# Nanobody mutations against the Rhizopus microsporus cyclin-dependent kinases regulatory subunit

The starting design is a 113-residue nanobody (VHH) modelled on the cyclin-dependent kinases regulatory subunit of Rhizopus microsporus, where it sits across a patch of strands and neighbouring loops.

Target: MERVQKQKDVLDYEDKITYSSRYFDDIYEYRHVILPLEIARWLPHHGLMTEEECRALGVSQSVGWQHYMVHAPEPHILLFRRERDFLKKYPELAEKMKEEQEAKKREKEEELIKPRERDESMTTLSESSNAKPDAFVPEKP

Starting nanobody: EVQLVESGGGVVQPGGSLRLSCVASRITIGDHPMAWYRQTPGNQRDWLATILGKSLTLYADSVKGRFTVSRDNAKNTVYLQMNSLRPEDTALYYCRDSNHDYWGQGTLVTVSS

The two are predicted to dock like this:
């Protein structure tokens, strides 16, 4: 119930998220991301979020951004930083992180789309909306 | 069409203070992240400070504690209060609308004895 409402709000309002250009000091590059209220209500009370948690709210940006500070009066203004020129300095790491994020995204999407298991003895692969996956029934008991 | 006009630059002794102003037209500054930058000859523009939201201010480490960004929404104006000025603060100072990449013409600050 609460997960379903959160997912709906993210889907309905993710294109209302505002992304700043980057700004820099000698060490870091920075950006801020402003969430609409409909997404911001799902912010955790514990403060800083992981990259995965930010993406779960619909934030779409390259890898390596750290949510580094919370402005408590306006927590919907997400403040990000990463090492300056991160993608240039660490291209292999950035690619590995991108692959990991894409794999996690696919795993989460499969969990949301698949119906709940109803009977383990009758397990067949659930159909996705547009494609019939090749069903592999590993073994009948 | 969007105009940002900086003013308040001038010559000041080390340890002195200046307040820069940036008057905006064709945008409402309260709805936009507004920033200050500076540039010395032959170098890229360096970010100094940003004001956004209702009360959020952000500063580069080099100016933190010496510079204060503020705004007056009724006058559609952003300010940079610069205290404890040093010779290395000599630069052309710019105001920027960070959402739409609009820049002002700049105002010159010279810190020298």
């Amino acid at each position: 119930m609460e997960r379903v409402q959160k997912q709906k709000d993210v889907l309905d309002y993710e294109d209302k998220i505002t992304y700043s250009s980057r700004y820099f000091d000698d060490i870091y590059e920075y950006r801020h991301v402003i969430l609409p209220l409909e997404i911001a209500r799902w912010l955790p009370h514990h403060g800083l979020m992981t990259e995965e948690e930010c993406r779960a709210l619909g934030v779409s940006q390259s890898v390596g951004w750290q949510h580094y500070m919370v402005h408590a009066p306006e927590p919907h203004i997400l403040l990000f930083r990463r090492e300056r020129d991160f993608l240039k300095k660490y291209p292999e790491l950035a690619e590995k992180m991108k692959e990991e994020q894409e794999a996690k995204k696919r795993e989460k999407e499969e969990e949301l789309i698949k119906p709940r298991e109803r009977d383990e003895s009758m397990t067949t692969l659930s159909e996705s909306s547009n494609a019939k996956p090749d069903a592999f029934v590993p073994e009948k008991p | 069409e969007v105009q940002l006009v900086e003013s308040g630059g001038g010559v000041v002794q080390p340890g002195g203070s200046l307040r820069l102003s940036c008057v905006a037209s064709r945008i409402t500054i309260g709805d936009h992240p507004m920033a200050w930058y500076r540039q010395t000859p032959g170098n890229q523009r360096d970010w100094l400070a940003t004001i956004l939201g209702k009360s959020l201010t952000l500063y580069a480490d080099s100016v933190k504690g010496r510079f204060t960004v503020s705004r007056d929404n009724a006058k559609n104006t952003v300010y940079l209060q610069m205290n404890s000025l040093r010779p290395e603060d000599t630069a052309l100072y710019y105001c920027r609308d960070s959402n739409h990449d609009y820049w002002g013409q700049g105002t010159l600050v010279t810190v020298s004895s």

Numbering runs sequentially along each chain and follows no antibody scheme. In the nanobody's CDR2, L52 rests on target H32, L56 on target H71, I77 and L79, and L58 on target Y23 and L79. Nanobody K54 and S55 make backbone hydrogen bonds to target E74; K54 also packs against that glutamate, and S55 hydrogen-bonds to target H71. From the framework, W47 lies against target Y23 and Y30, while D61 sits near the similarly charged target D25.

Nothing here is measured: the structures are predictions, and every effect on binding is a computed judgement of the modelled interface. Each variant is built on and compared with the reference, the best design up to that point.

## L52M/R96N

Together, L52M in CDR2 and R96N in CDR3 are expected to enhance affinity. The leucine at 52 packs on target H32, and the flexible methionine keeps that contact while also reaching target I77. Position 96 has no steady contact with the target as either arginine or asparagine. This variant alone cannot show which mutation is responsible, and both are carried into the new reference.

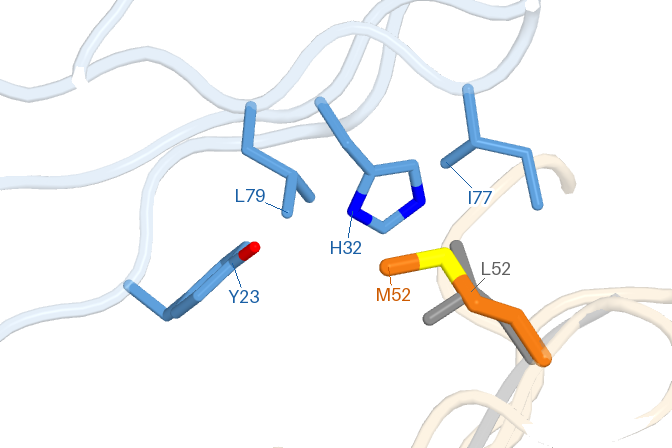
L52M beside target Y23, H32, I77 and L79, with the old side chain in gray, the new one in orange and target residues in blue. Each close-up shows one of several predicted models, with close polar atoms joined by dashes; the text goes by what most predictions agree on, which may be fewer bonds.

## G53S

G53S is predicted to destabilize the complex severely. The CDR2 glycine only grazes target E74 and I77, and with serine the nanobody has no reliable modelled placement. Glycine takes little room and permits backbone angles that other residues resist, so the loop may need either property here. The reference keeps G53.

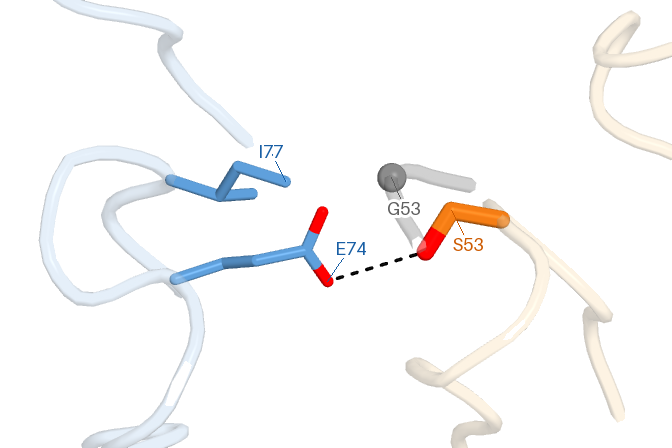
G53S with target E74 and I77.

## L56Y

A large predicted loss of binding follows from L56Y, and the mutation is dropped. The CDR2 leucine fits against target H71, I77 and L79, whereas the tyrosine variant yields no dependable binding mode. A rigid ring tipped with a hydroxyl may be a poor match for this compact, largely nonpolar spot.

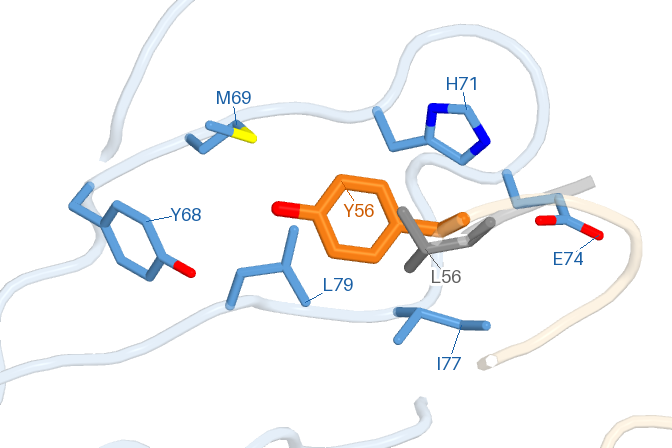
L56Y among target Y68, M69, H71, E74, I77 and L79.

## G53N/L56I

The CDR2 pair G53N/L56I is expected to reduce affinity sharply, so neither mutation is kept. No convincing arrangement replaces the glycine's light touch on target E74 and I77 or the leucine's packing on target H71, I77 and L79. Asparagine adds bulk at 53 and isoleucine moves the branch closer to the backbone at 56; either could be at fault.

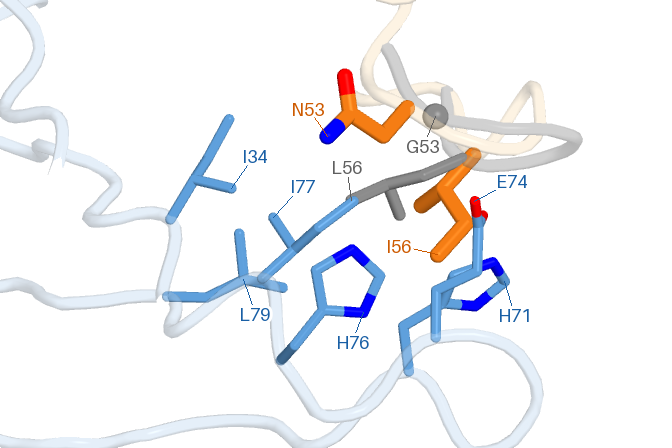
G53N/L56I overlaid on the reference pose, with target I34, H71, E74, H76, I77 and L79.

## M52A

M52A is predicted to impair binding. Methionine packs on target H32 and I77, but alanine merely brushes target E74 and I77, and nanobody L56 loses its packing on I77 as well. New hydrogen bonds appear from nanobody S55 to target E74, from L56 to target H71 through the backbone, and between the backbones of nanobody S98 and target S21. They apparently do not make up for the lost nonpolar packing, and methionine stays.

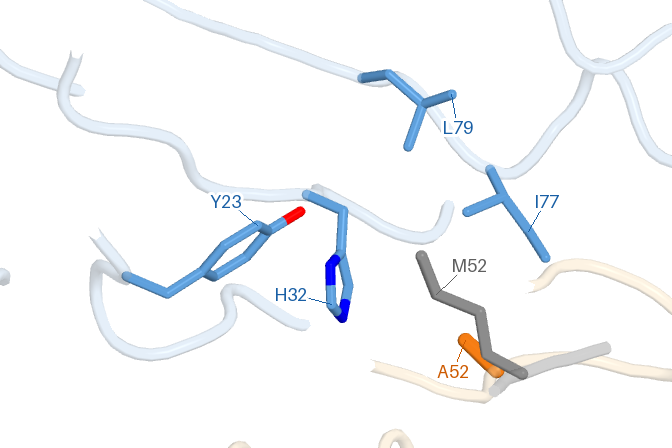
M52A with target Y23, H32, I77 and L79.

## G53P

With G53P, the complex is predicted to be far less stable. Glycine's glancing contact with target E74 and I77 gives way to a model with no trustworthy docking position. Proline restricts the backbone and removes its amide hydrogen, which could distort the stretch where nanobody K54 and S55 bond to target E74. The reference is unchanged.

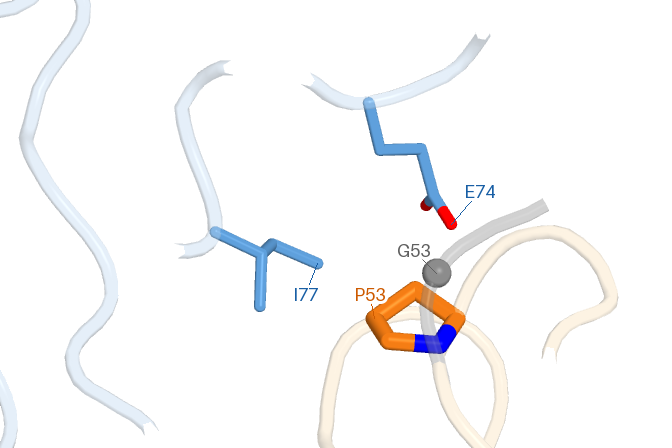
G53P next to target E74 and I77.

## P33W

P33W, in CDR1, is expected to cut affinity substantially and is not adopted. The proline packs on target H32, while the tryptophan variant cannot be placed with confidence. The large indole may crowd the target's strand, or the loop may depend on proline's rigidity.

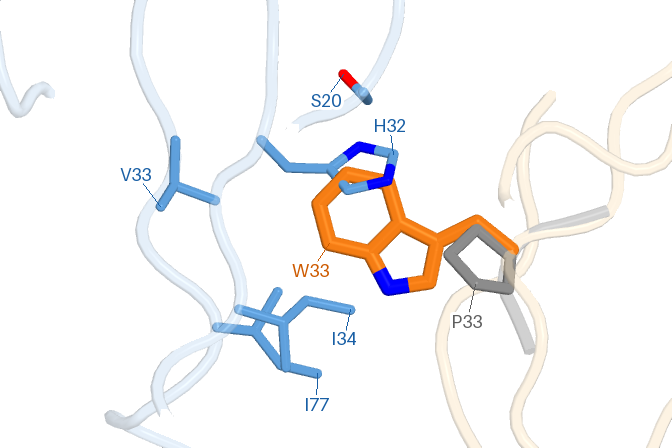
P33W overlaid on the reference pose, with target S20, H32, V33, I34 and I77.

## M52L

Returning to leucine with M52L is predicted to improve binding, and this variant becomes the reference. Both side chains pack on target H32 and I77, so the contacts do not explain the gain; leucine may offer similar coverage with less flexibility to give up.

The design now differs from the start only by R96N. Because it outranks L52M/R96N, which outranks the start, R96N is favorable in the predictions without help from methionine. Position 96 has no steady target contact, so its effect is presumably indirect.

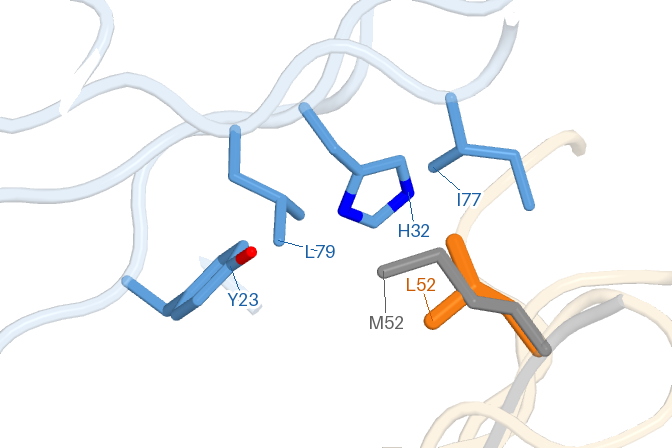
M52L with target Y23, H32, I77 and L79.

## K54A

Predicted affinity falls with K54A. Alanine preserves the backbone hydrogen bond from CDR2 to target E74 but loses the lysine's packing against that residue. The long side chain therefore seems to contribute, perhaps helped by its positive charge near a glutamate, although no salt bridge is seen. K54 is retained.

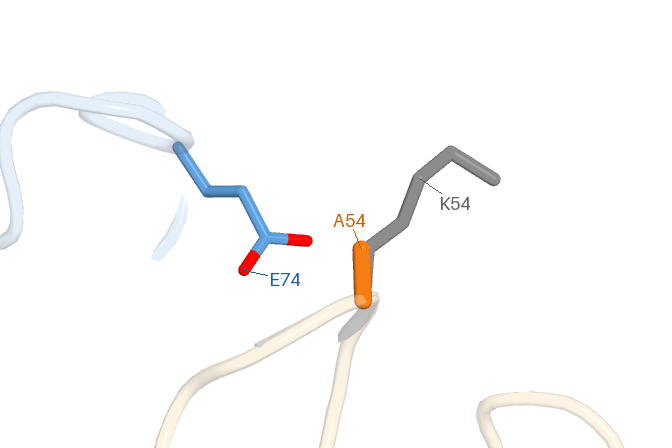
K54A beside target E74.

## L56R/N96V

L56R/N96V is predicted to impair binding heavily. The nanobody adopts a different pose: where L56 packs on target H71, I77 and L79, R56 instead forms a salt bridge with target E100 and lies near the like charge of target K104. Position 96 makes no steady contact as asparagine or valine. A charged group plausibly suits the leucine's nonpolar site poorly, but the valine may also play a part. Both mutations are discarded.

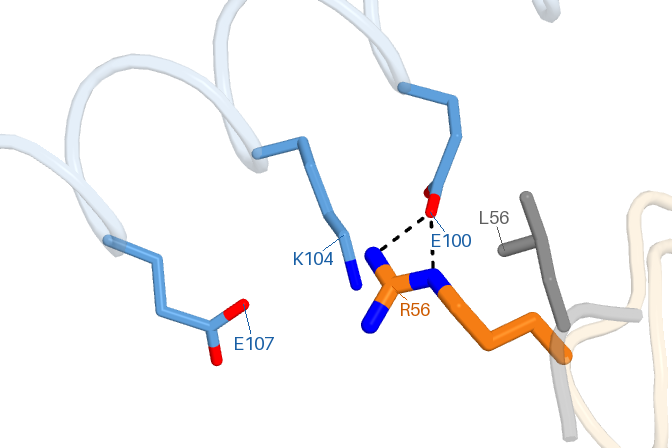
L56R with target E100, K104 and E107, the reference nanobody being overlaid on the variant's pose.

## D101G

D101G is expected to reduce affinity, so the aspartate stays. Neither residue at this CDR3 position touches the target steadily, leaving the result unexplained by contacts. Glycine might loosen the loop, or the lost negative charge might matter.

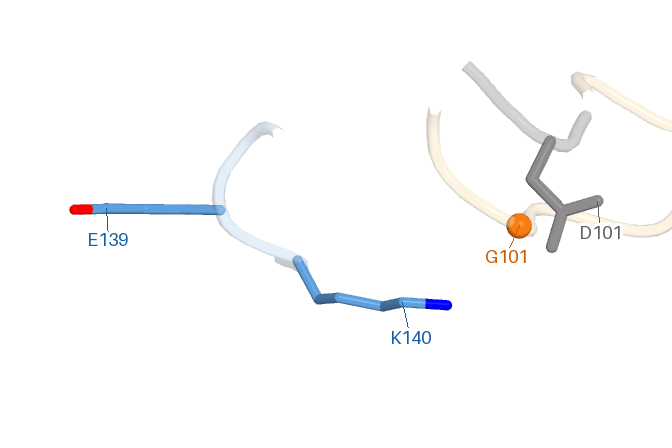
D101G with target E139 and K140.

## G53N

On its own, G53N is predicted to destabilize the complex greatly. The slight contact of glycine with target E74 and I77 again has no credible modelled counterpart. Asparagine could thus account for the G53N/L56I result, which leaves the effect of L56I unknown. With serine, proline and asparagine all faring alike, the position appears to need glycine's small size or backbone freedom, and G53 remains.

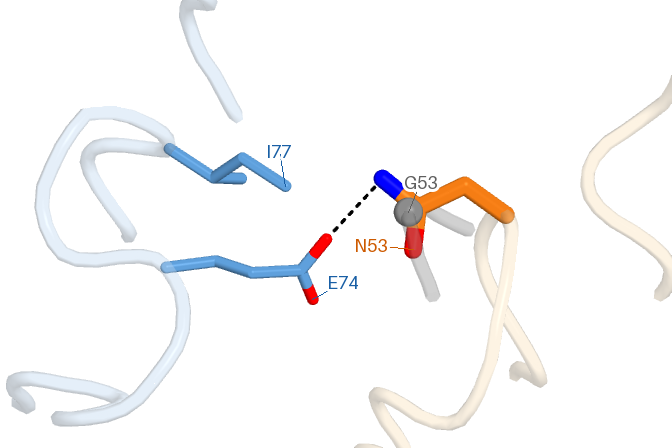
G53N alongside target E74 and I77.

## L52S

L52S brings a steep drop in expected affinity and is set aside. Leucine covers target H32 and I77, whereas serine leaves the nanobody without a well-defined placement. As with alanine, a short side chain probably fails to fill the space, and a polar hydroxyl beside target I77 may add to the cost.

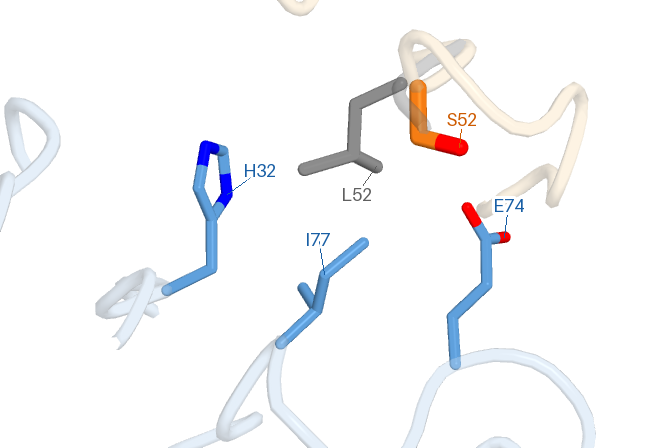
L52S overlaid on the reference pose, with target H32, E74 and I77.

## P33L/L52I

Combining P33L and L52I is predicted to weaken binding markedly. The pose shifts, so that nanobody position 33 trades target H32 for M69, H71 and L79, and position 52 trades target H32 and I77 for L79. Nanobody K54 loses its backbone hydrogen bond and packing with target E74, and S55 loses its hydrogen bond to target H71. The new nonpolar contacts seem to come at the expense of CDR2's polar anchoring. The two mutations cannot be separated here, and neither goes forward.

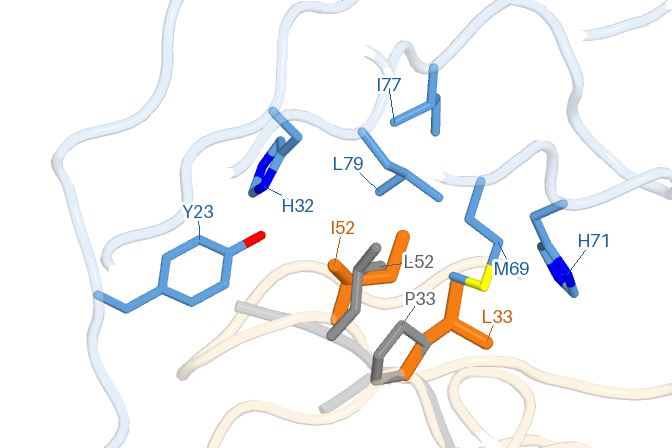
P33L/L52I with target Y23, H32, M69, H71, I77 and L79, the reference nanobody being overlaid on the variant's pose.

## L56M/S98A

For L56M/S98A, the predicted complex is much less stable. In the reference, L56 packs on target H71, I77 and L79, and S98 in CDR3 has no steady contact; the variant has no reliable pose. Methionine is nonpolar but unbranched and may not reproduce leucine's fit, though an effect of S98A cannot be excluded. The reference stands.

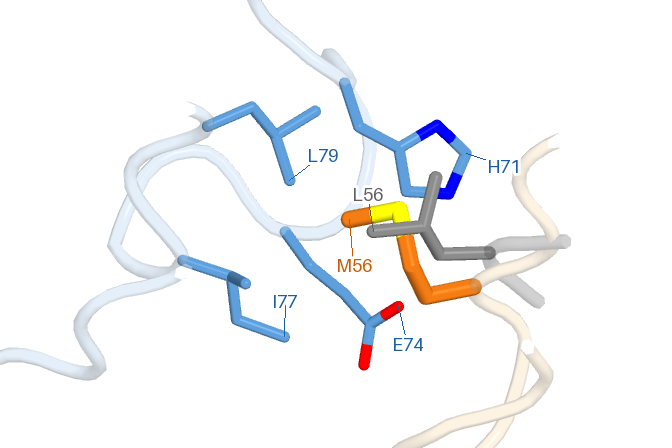
L56M among target H71, E74, I77 and L79.

## N99R

N99R is expected to enhance affinity and is taken into the reference. This CDR3 position has no steady target contact before or after the mutation. Elsewhere, nanobody D61 is no longer close to target D25, which may relieve some repulsion between the two aspartates. The contacts do not show how the arginine would bring that about.

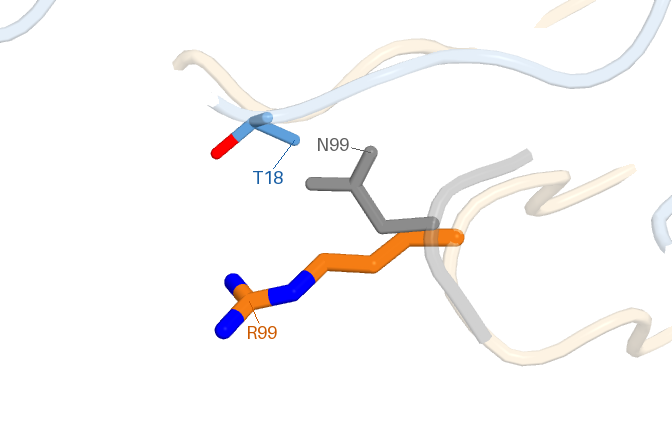
N99R with target T18.

## The resulting design

The best design overall is R96N/N99R. It is predicted to bind far better than the start, and its interface is modelled with confidence.

Final nanobody: EVQLVESGGGVVQPGGSLRLSCVASRITIGDHPMAWYRQTPGNQRDWLATILGKSLTLYADSVKGRFTVSRDNAKNTVYLQMNSLRPEDTALYYCNDSRHDYWGQGTLVTVSS

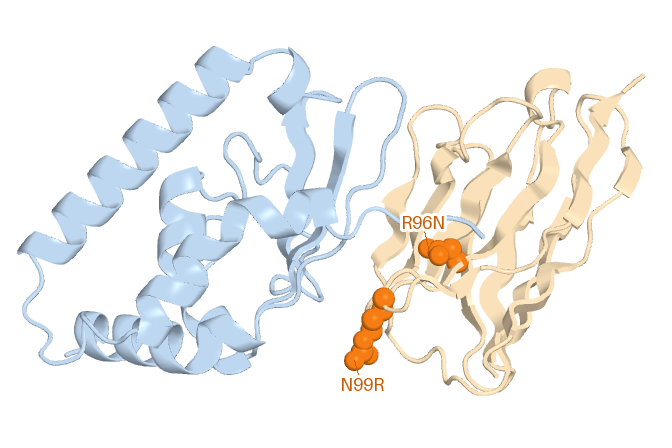
The whole final complex, with the target in pale blue, the nanobody in pale orange and the side chains that differ from the start as orange spheres.

## What the target wants from a binder

The predictions favor nonpolar packing on the target's strands, supplied mostly by CDR2. Nanobody L52 covers target H32 and I77, where leucine does better than methionine, and alanine and especially serine do poorly. L56 fits against target H71, I77 and L79; every variant replacing it fares far worse, although only tyrosine is tested alone. Compact P33 also rests on target H32. Nanobody W47 on target Y23 and Y30, and L58 on target Y23 and L79, complete the patch but are never varied.

At the target loop carrying H71 and E74, the models favor glycine at nanobody position 53, a long side chain such as lysine at 54, and intact hydrogen bonds from K54 and S55. In CDR3 they prefer N96, R99 and D101, none of which contacts the target steadily, so positions outside the interface also deserve testing.

The predictions argue against replacing G53, shrinking 52 or 54, or putting a large aromatic at 33 or 56. New contacts, even a salt bridge, bring no predicted benefit in the variants that move CDR2 off its original footing.